# Nanobody substitutions against an IPT/TIG domain-containing protein

The target was an IPT/TIG domain-containing protein from a Gemmatimonadota bacterium, and the sequence used may represent a single domain of it. The site was a face of β-strands with adjoining loops, where small and hydrophobic side chains lay among basic ones.

Target sequence: MPGSYALKSFCSGTKPDRAGTSGNNITITGTNAIGNFSASVTSQGITTNYSGTYSTTPPDGITVHLTSPLPTDLVGTYRLRNDSLAVSGTVAGQRLSLVGTRVP

Starting nanobody (VHH): QVQLQESGGGLVQPGGSLRLSCAASGDISDFLILGWYRQSPGKQRELVATINYFGDTNHVYSVKGRFTISRENAKNAWYLQMNSLKPEDTGVYYCHAWDFDDRDSWGQGTQVTVSS

Backbone model:
């Protein structure tokens, strides 16, 4: 799971996907089981920096503990294969999904 | 790598509707992103809509509310329902797919012409 990922898709509730040529990214450190992440997401000219931790539970469970900008948890599922990561879950009753590919 | 083939293009009057289909040569249920792009004469190919692995969709602002992407994994296909068509929607529409092995595939394109 560690590495830098370009976001190909990011959906939150009924809001539009922000993926594309804008350079939205996620950096992950640690292991497949536990680690830290940081992300830079730009929407409508505003960049938000996110950070937190994650842990996984076999076979495909993930918990994400966002610590910035506001503490919140996502509980959901993930898939990791080669250079691609997909995560889906619920945050405060809202569906969230993201999909990214590893970059050098 | 799968092969992709578009269908459903044609000539339509402004305000009309078309439904584009992309047929894949293999299983699409495990694909990261499925999409539609279009290219108008003299312009670069541009994104129209995507549907991700989880079925969540995104549409560019110029088509939001008029176009709807959907996927049908059981038929190895995805679609673009185009309503309230305008002359500026004229172009060649391409289906596109990203798989989990960091490979992308493109269709050959289907012509959509919106004119009175």
């Amino acid at each position: 799971m560690p590495g830098s990922y370009a976001l190909k898709s990011f959906c939150s509730g009924t809001k539009p996907d922000r993926a594309g040529t804008s350079g939205n990214n996620i950096t992950i450190t640690g292991t497949n089981a536990i680690g830290n992440f940081s992300a830079s997401v730009t929407s409508q000219g505003i960049t938000t920096n996110y950070s937190g931790t994650y842990s996984t539970t076999p076979p495909d469970g993930i918990t994400v503990h966002l610590t910035s900008p506001l503490p919140t948890d996502l509980v959901g599922t993930y898939r990791l294969r080669n250079d691609s990561l997909a995560v889906s879950g619920t945050v405060a009753g809202q569906r969230l999904s993201l999909v990214g590919t590893r970059v050098p | 790598q799968v092969q992709l083939q578009e269908s459903g293009g044609g000539l339509v009057q402004p305000g009309g509707s078309l439904r584009l289909s992309c047929a894949a040569s293999g299983d699409i249920s495990d694909f990261l992103i499925l999409g539609w792009y279009r290219q108008s004469p003299g312009k670069q190919r541009e994104l129209v809509a995507t549907i991700n692995y989880f079925g969540d969709t995104n549409h560019v602002y110029s088509v939001k509310g008029r176009f709807t992407i959907s996927r049908e994994n059981a038929k190895n296909a995805w679609y673009l329902q185009m309503n309230s068509l305008k002359p500026e929607d004229t172009g060649v529409y391409y289906c596109h797919a990203w798989d989990f092995d960091d490979r992308d595939s493109w269709g050959q394109g289907t012509q959509v012409t919106v004119s009175s």

All structures and binding effects here were predicted by computation, and none was measured experimentally. Numbering runs sequentially along each chain, without an antibody scheme. Every design made one substitution in the template, meaning the best nanobody up to that point, and was compared with it.

## F54W

Binder Phe54, in CDR2, lay against target Ala86, Val87, Ser88, Ser97 and Val99 and formed a backbone hydrogen bond with Arg95. With tryptophan there, the nanobody was predicted to bind more weakly. It could not be placed reliably on the target, so its contacts were unknown. Possibly this patch of short side chains suited a phenyl ring better than the larger indole.

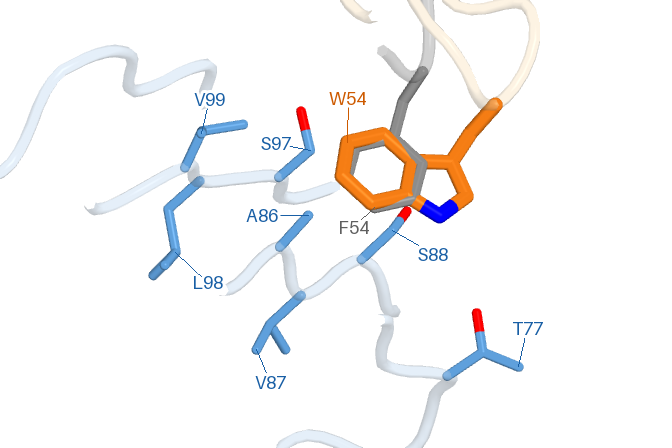
F54W is shown near target Ala86, Ser88, Ser97 and Val99, with the old side chain gray, the new one orange and target residues blue. Only one of the repeated predictions is pictured each time, with dashes for its possible hydrogen bonds; a bond that most other predictions lack is treated as absent in the text.

## N58R

Binder Asn58, also in CDR2, touched target Pro16 and Asp17 and hydrogen-bonded to the Asp17 backbone. Arginine left predicted binding about the same. It only grazed Pro16 and formed no salt bridge with Asp17, which suggested that the original loop contacts contributed little. The template kept asparagine.

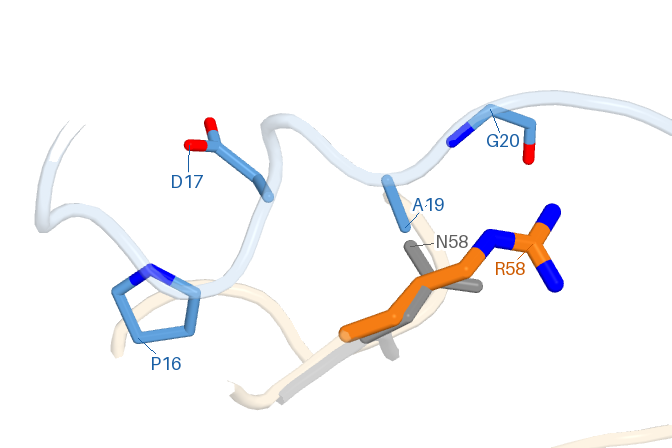
N58R is shown with target Pro16, Asp17, Ala19 and Gly20.

## F54R

This design replaced binder Phe54, the ring covering target Ala86 through Ser88, with arginine. It was predicted to bind more weakly and yielded no trustworthy binding geometry. A flexible cation was probably a poor match for an uncharged patch near target Arg95. Taken with F54W, this pointed to a preference for a hydrophobic group of about phenylalanine's size.

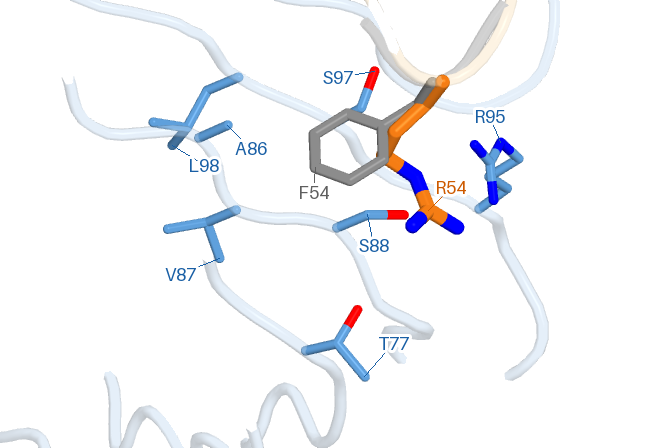
F54R, laid onto the earlier design's pose, is shown with target Ala86, Val87, Ser88, Arg95 and Ser97.

## D56S

Binder Asp56, in CDR2, formed a salt bridge with target Arg95, hydrogen-bonded to Ser97 and rested against Cys11. The serine variant was predicted to bind more weakly. Its position on the target was too uncertain to assign contacts, but a short, neutral side chain cannot make a salt bridge, so losing the charge was a plausible cause.

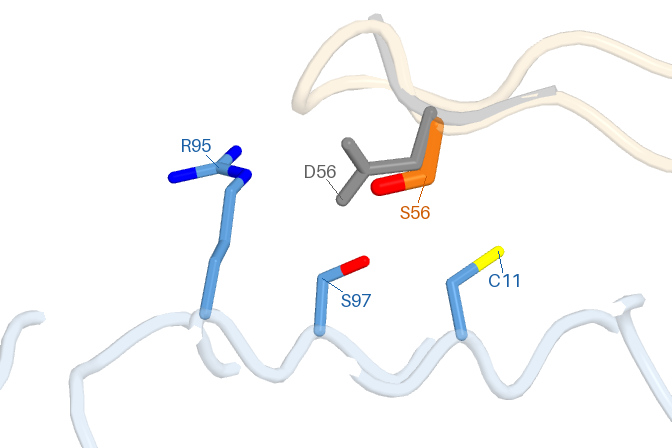
D56S, superimposed on the earlier design's pose, is shown with target Cys11, Arg95 and Ser97.

## D30R

In CDR1, binder Asp30 formed salt bridges with target Arg79 and Arg81. Reversing its charge gave a design predicted to bind more weakly. No dependable arrangement of the complex emerged here either. The likely explanation was that attraction to the target's arginines had become repulsion.

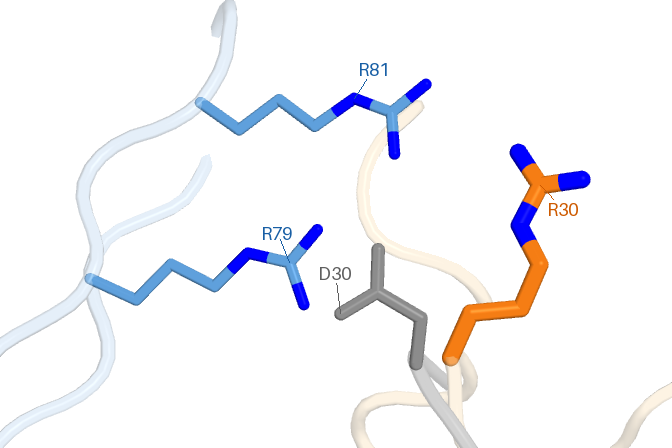
D30R is shown with target Arg79 and Arg81.

## F100W

Binder Phe100, in CDR3, nestled against target Arg79, Arg81, Ser84 and Ala86, with a backbone hydrogen bond to Ser84. The tryptophan design was predicted to bind more tightly and became the template. Trp100 kept all those contacts, although binder Leu32 no longer touched Ser84. With the partners unchanged, the gain may have come from the indole's broader surface and electron-rich rings, which generally pair well with arginine.

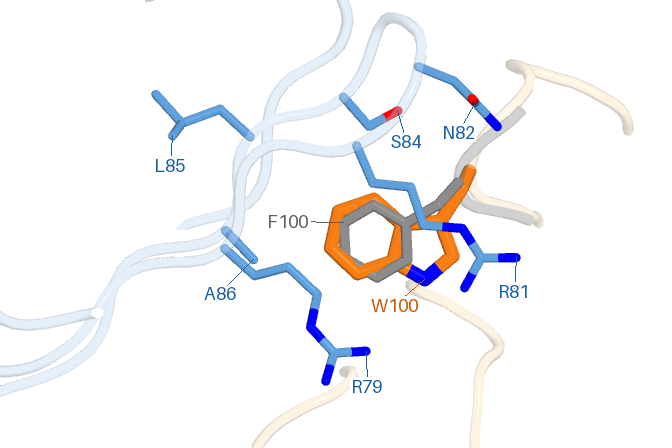
F100W is shown with target Arg79, Arg81, Ser84, Leu85 and Ala86.

## I33L

Binder Ile33, in CDR1, contacted target Lys8 and Ser9. With its isomer leucine, the nanobody was predicted to bind more tightly, and I33L joined F100W in the template. Leu33 touched only Lys8, so extra contacts did not explain the improvement. Moving the branch point away from the backbone may have given a better fit beside the aliphatic stem of the lysine.

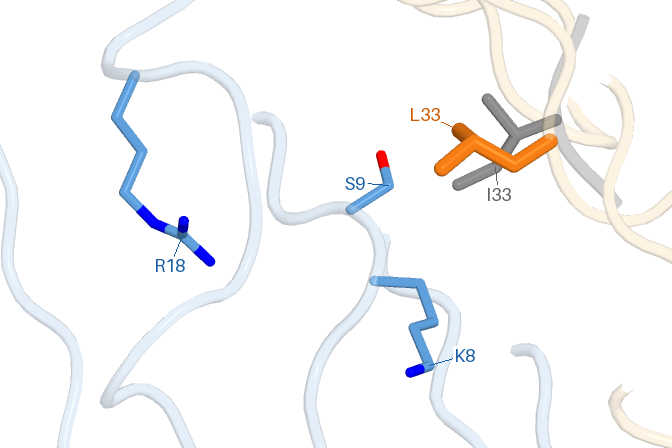
I33L is shown with target Lys8, Ser9 and Arg18.

## T57A

Binder Thr57, in CDR2, made only glancing contact with target Cys11 and Pro16. Alanine produced no appreciable change in predicted binding. It still brushed Cys11, and the threonine's hydroxyl and methyl groups apparently added little at this edge of the interface. The substitution was not carried forward.

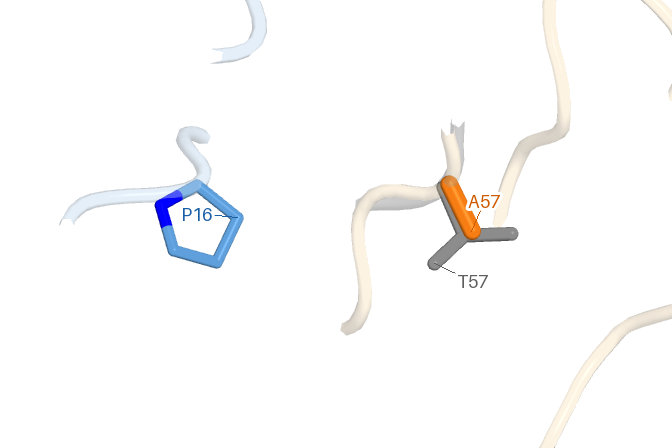
T57A is shown with target Pro16.

## L32F

In the template, binder Leu32 of CDR1 sat against target Val99. Enlarging it to phenylalanine gave a nanobody predicted to bind more weakly. Yet Phe32 reached Lys8, Gly100 and Thr101 as well as Val99, and binder Trp100 gained contact with target Leu85. The contacts did not account for the loss, though the rigid ring may have crowded its neighbours. Touching more residues was no guarantee of a better fit.

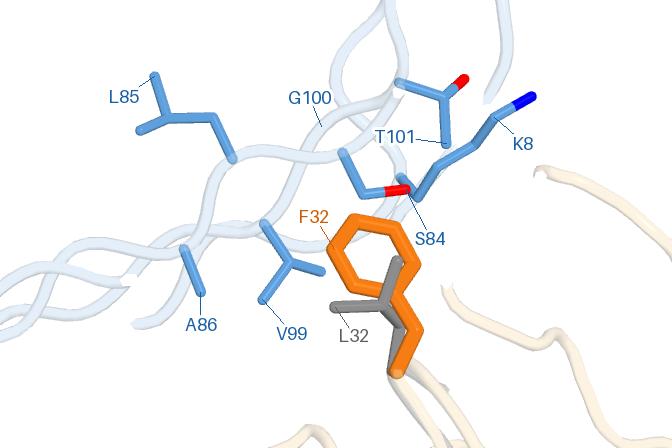
L32F is shown with target Lys8, Val99, Gly100 and Thr101.

## D30E

Binder Asp30, paired with target Arg79 and Arg81, was lengthened to glutamate. The design was predicted to bind about as tightly as the template, which stayed unchanged. Glu30 bridged only to Arg81. Elsewhere, binder Asp102 gained a salt bridge with target Lys8, and binder Asn58 lost a hydrogen bond to the target's Phe10 backbone. Set beside D30R, this suggested that negative charge mattered more than exact reach.

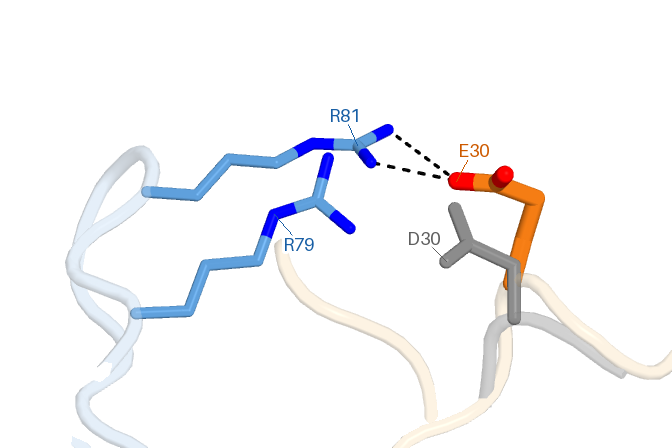
D30E is shown with target Arg79 and Arg81.

## H59K

Binder His59, in CDR2, just skimmed target Pro16 and Ala19. Predicted binding was essentially unchanged with lysine, and the template kept histidine. Lys59 lightly touched Pro16, probably too far out on the rim for its charge to matter. A backbone hydrogen bond between binder Phe54 and target Arg95 appeared, as did a salt bridge between binder Asp102 and target Lys8, without any net benefit.

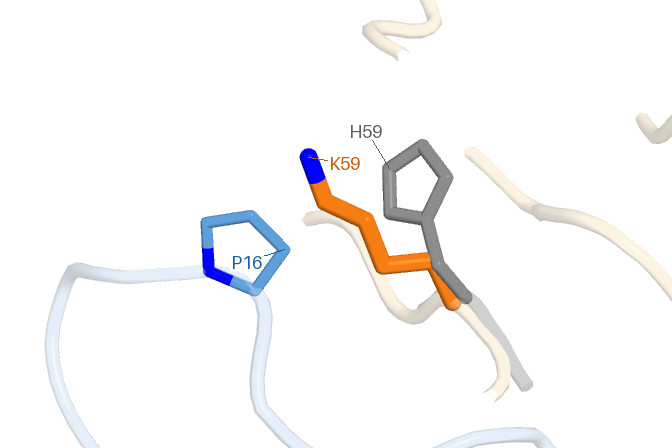
H59K is shown with target Pro16.

## W98L

Binder Trp98, in CDR3, leaned on target Lys8. The leucine variant was predicted to bind more tightly, so the template now carried I33L/W98L/F100W. Leu98 retained the Lys8 contact, while binder Asp102 gained a hydrogen bond to target Thr101. Removing the bulky indole may have let CDR3 settle more comfortably against the strands.

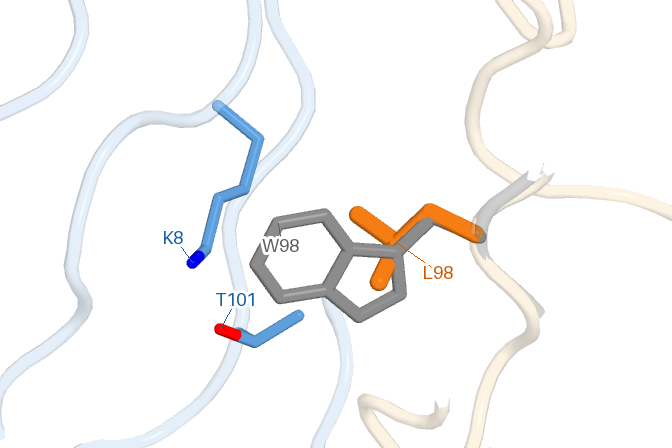
W98L is shown with target Lys8 and Thr101.

## D101K

Binder Asp101, in CDR3, touched target Asn82 and hydrogen-bonded to it. Switching to lysine made little difference to predicted binding and was not adopted. Lys101 stayed against Asn82 but lost the hydrogen bond. Charge reversal was probably tolerated here, unlike at position 30, because the partner was a neutral loop residue.

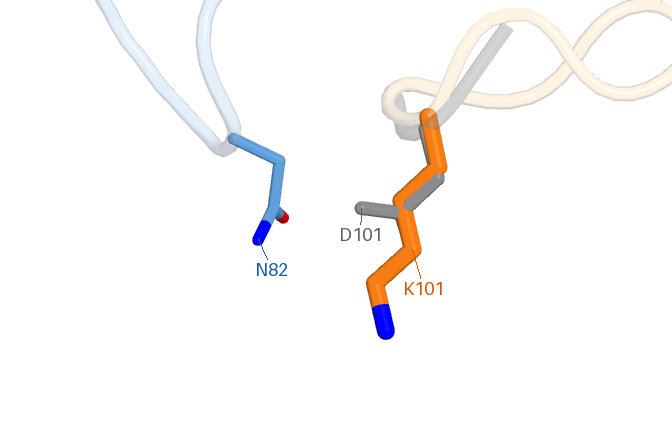
D101K is shown with target Asn82.

## D56Y

Tyrosine replaced binder Asp56, which had contacted target Cys11, Arg95 and Ser97. This design was predicted to bind far more weakly. Tyr56 touched those residues and Ser88, with hydrogen bonds to Ser88 and Arg95, but the salt bridge was gone.

Binder Asn58 gained contact with target Cys11. Meanwhile, binder Asp30 lost its salt bridge to target Arg79, binder Asn52 its hydrogen bond to target Ser9, and binder Phe54 its contact with target Ser97. The large ring seemed to add a wider disturbance to the cost of losing the charge.

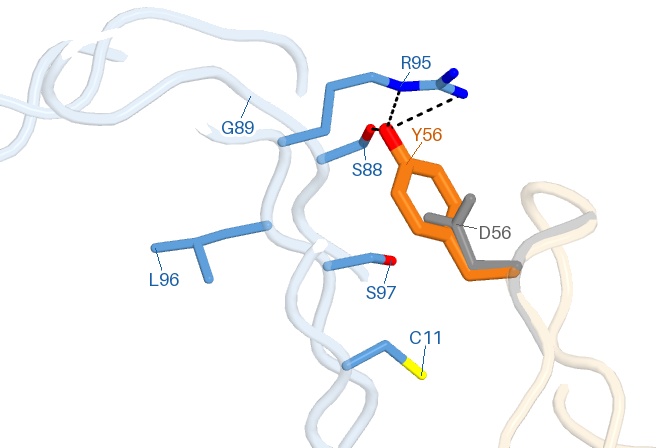
D56Y is shown with target Cys11, Ser88, Arg95 and Ser97.

## L98G

Binder Leu98, resting against target Lys8, was reduced to glycine. Predicted binding stayed about level, and leucine remained in the template. Gly98 made no consistent target contact, while binder Trp100 gained a hydrogen bond between its backbone and that of target Asp83. Since glycine served about as well as leucine, the benefit of W98L probably owed more to removing tryptophan than to anything leucine supplied.

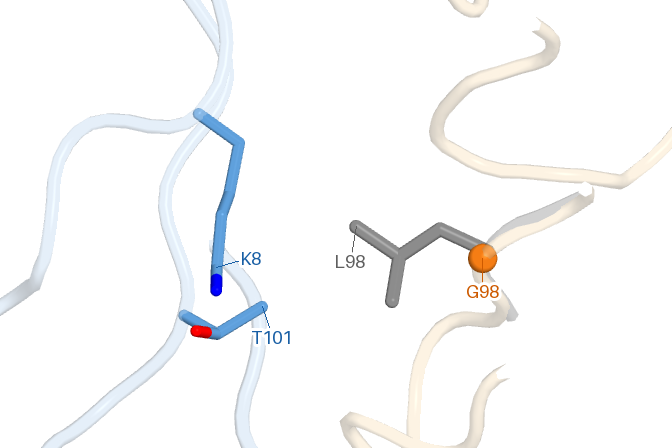
L98G is shown with target Lys8 and Thr101.

## D56N

Binder Asp56, the salt-bridge partner of target Arg95, was changed to asparagine, which is similar in shape but neutral. The variant was predicted to bind more weakly. Asn56 kept the Cys11 contact and the Ser97 hydrogen bond but no longer engaged Arg95. Binder Leu33 picked up target Ser9, and binder Asp30 lost its bridge to target Arg79. As size was nearly constant, this was the clearest indication that position 56 needed its charge, consistent with the serine and tyrosine results.

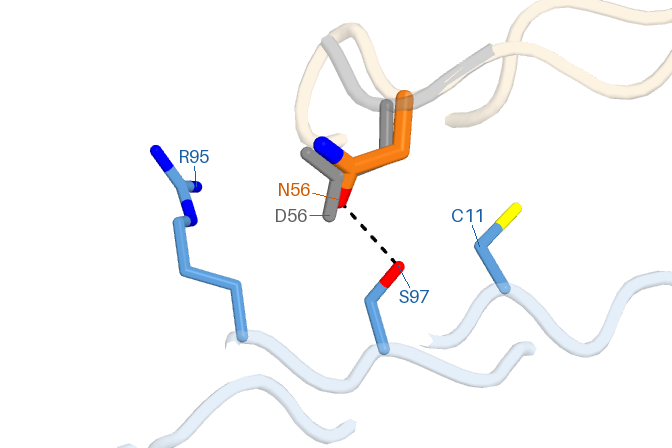
D56N is shown with target Cys11, Arg95 and Ser97.

## L33H

Binder Leu33, which lay against target Lys8, was replaced with histidine. The resulting nanobody was predicted to bind far more weakly and was not kept. His33 still touched Lys8, so the contacts alone did not explain the drop. A flat, polar imidazole may have fitted poorly where an aliphatic group had been. With leucine also ahead of isoleucine, this position appeared sensitive to both shape and polarity.

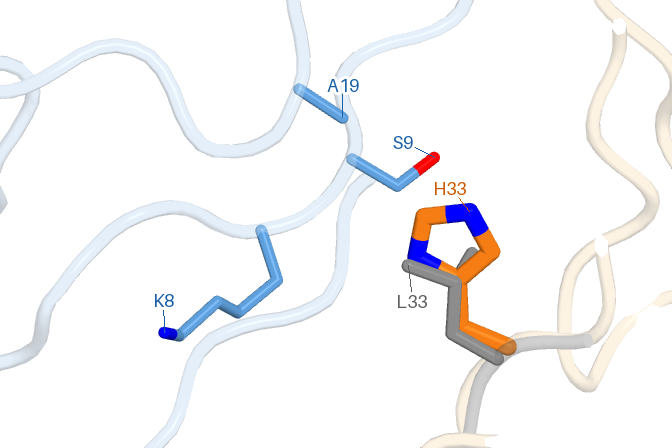
L33H is shown with target Lys8, Ser9 and Ala19.

## The final design

The best design overall was I33L/W98L/F100W. It was predicted to bind far more tightly than the starting nanobody, although its modelled interface carried only moderate confidence.

Final sequence: QVQLQESGGGLVQPGGSLRLSCAASGDISDFLLLGWYRQSPGKQRELVATINYFGDTNHVYSVKGRFTISRENAKNAWYLQMNSLKPEDTGVYYCHALDWDDRDSWGQGTQVTVSS

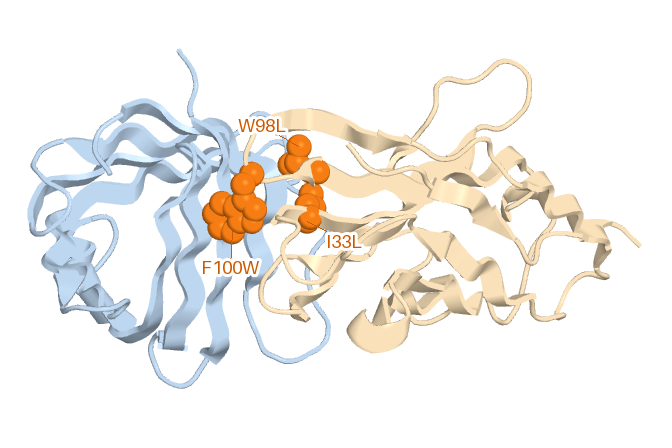
The whole final complex is shown with the target pale blue, the binder pale orange and the side chains that differ from the start as orange spheres.

## What this target wants from a binder

The predictions favored acidic side chains opposite the target's arginines. Binder position 56 did best with aspartate, paired with target Arg95 and hydrogen-bonded to Ser97. Position 30, facing target Arg79 and Arg81, accepted aspartate or glutamate.

They also favored hydrophobic groups sized to each spot. Binder position 100 preferred tryptophan against target Arg79, Arg81 and Ser84 through Ala86, whereas position 54 preferred phenylalanine over target Ala86 through Ser88 and Ser97. Leucine suited position 32 against target Val99 and position 33 beside target Lys8. At position 98, leucine and glycine did about equally well.

Binder positions 57, 58, 59 and 101 each tolerated the one substitution tried. Binder Asn52, Tyr53 and Asp102 made polar contacts in the final model but were never varied, so their importance remained untested.

In the binder, the predictions argued against neutral residues at 56, arginine at 30 or 54, histidine at 33, phenylalanine at 32, and tryptophan at 54 or 98. Overall, they favored keeping the acidic partners of the target's arginines and matching side-chain shape to each position, with extra bulk helping only at binder position 100.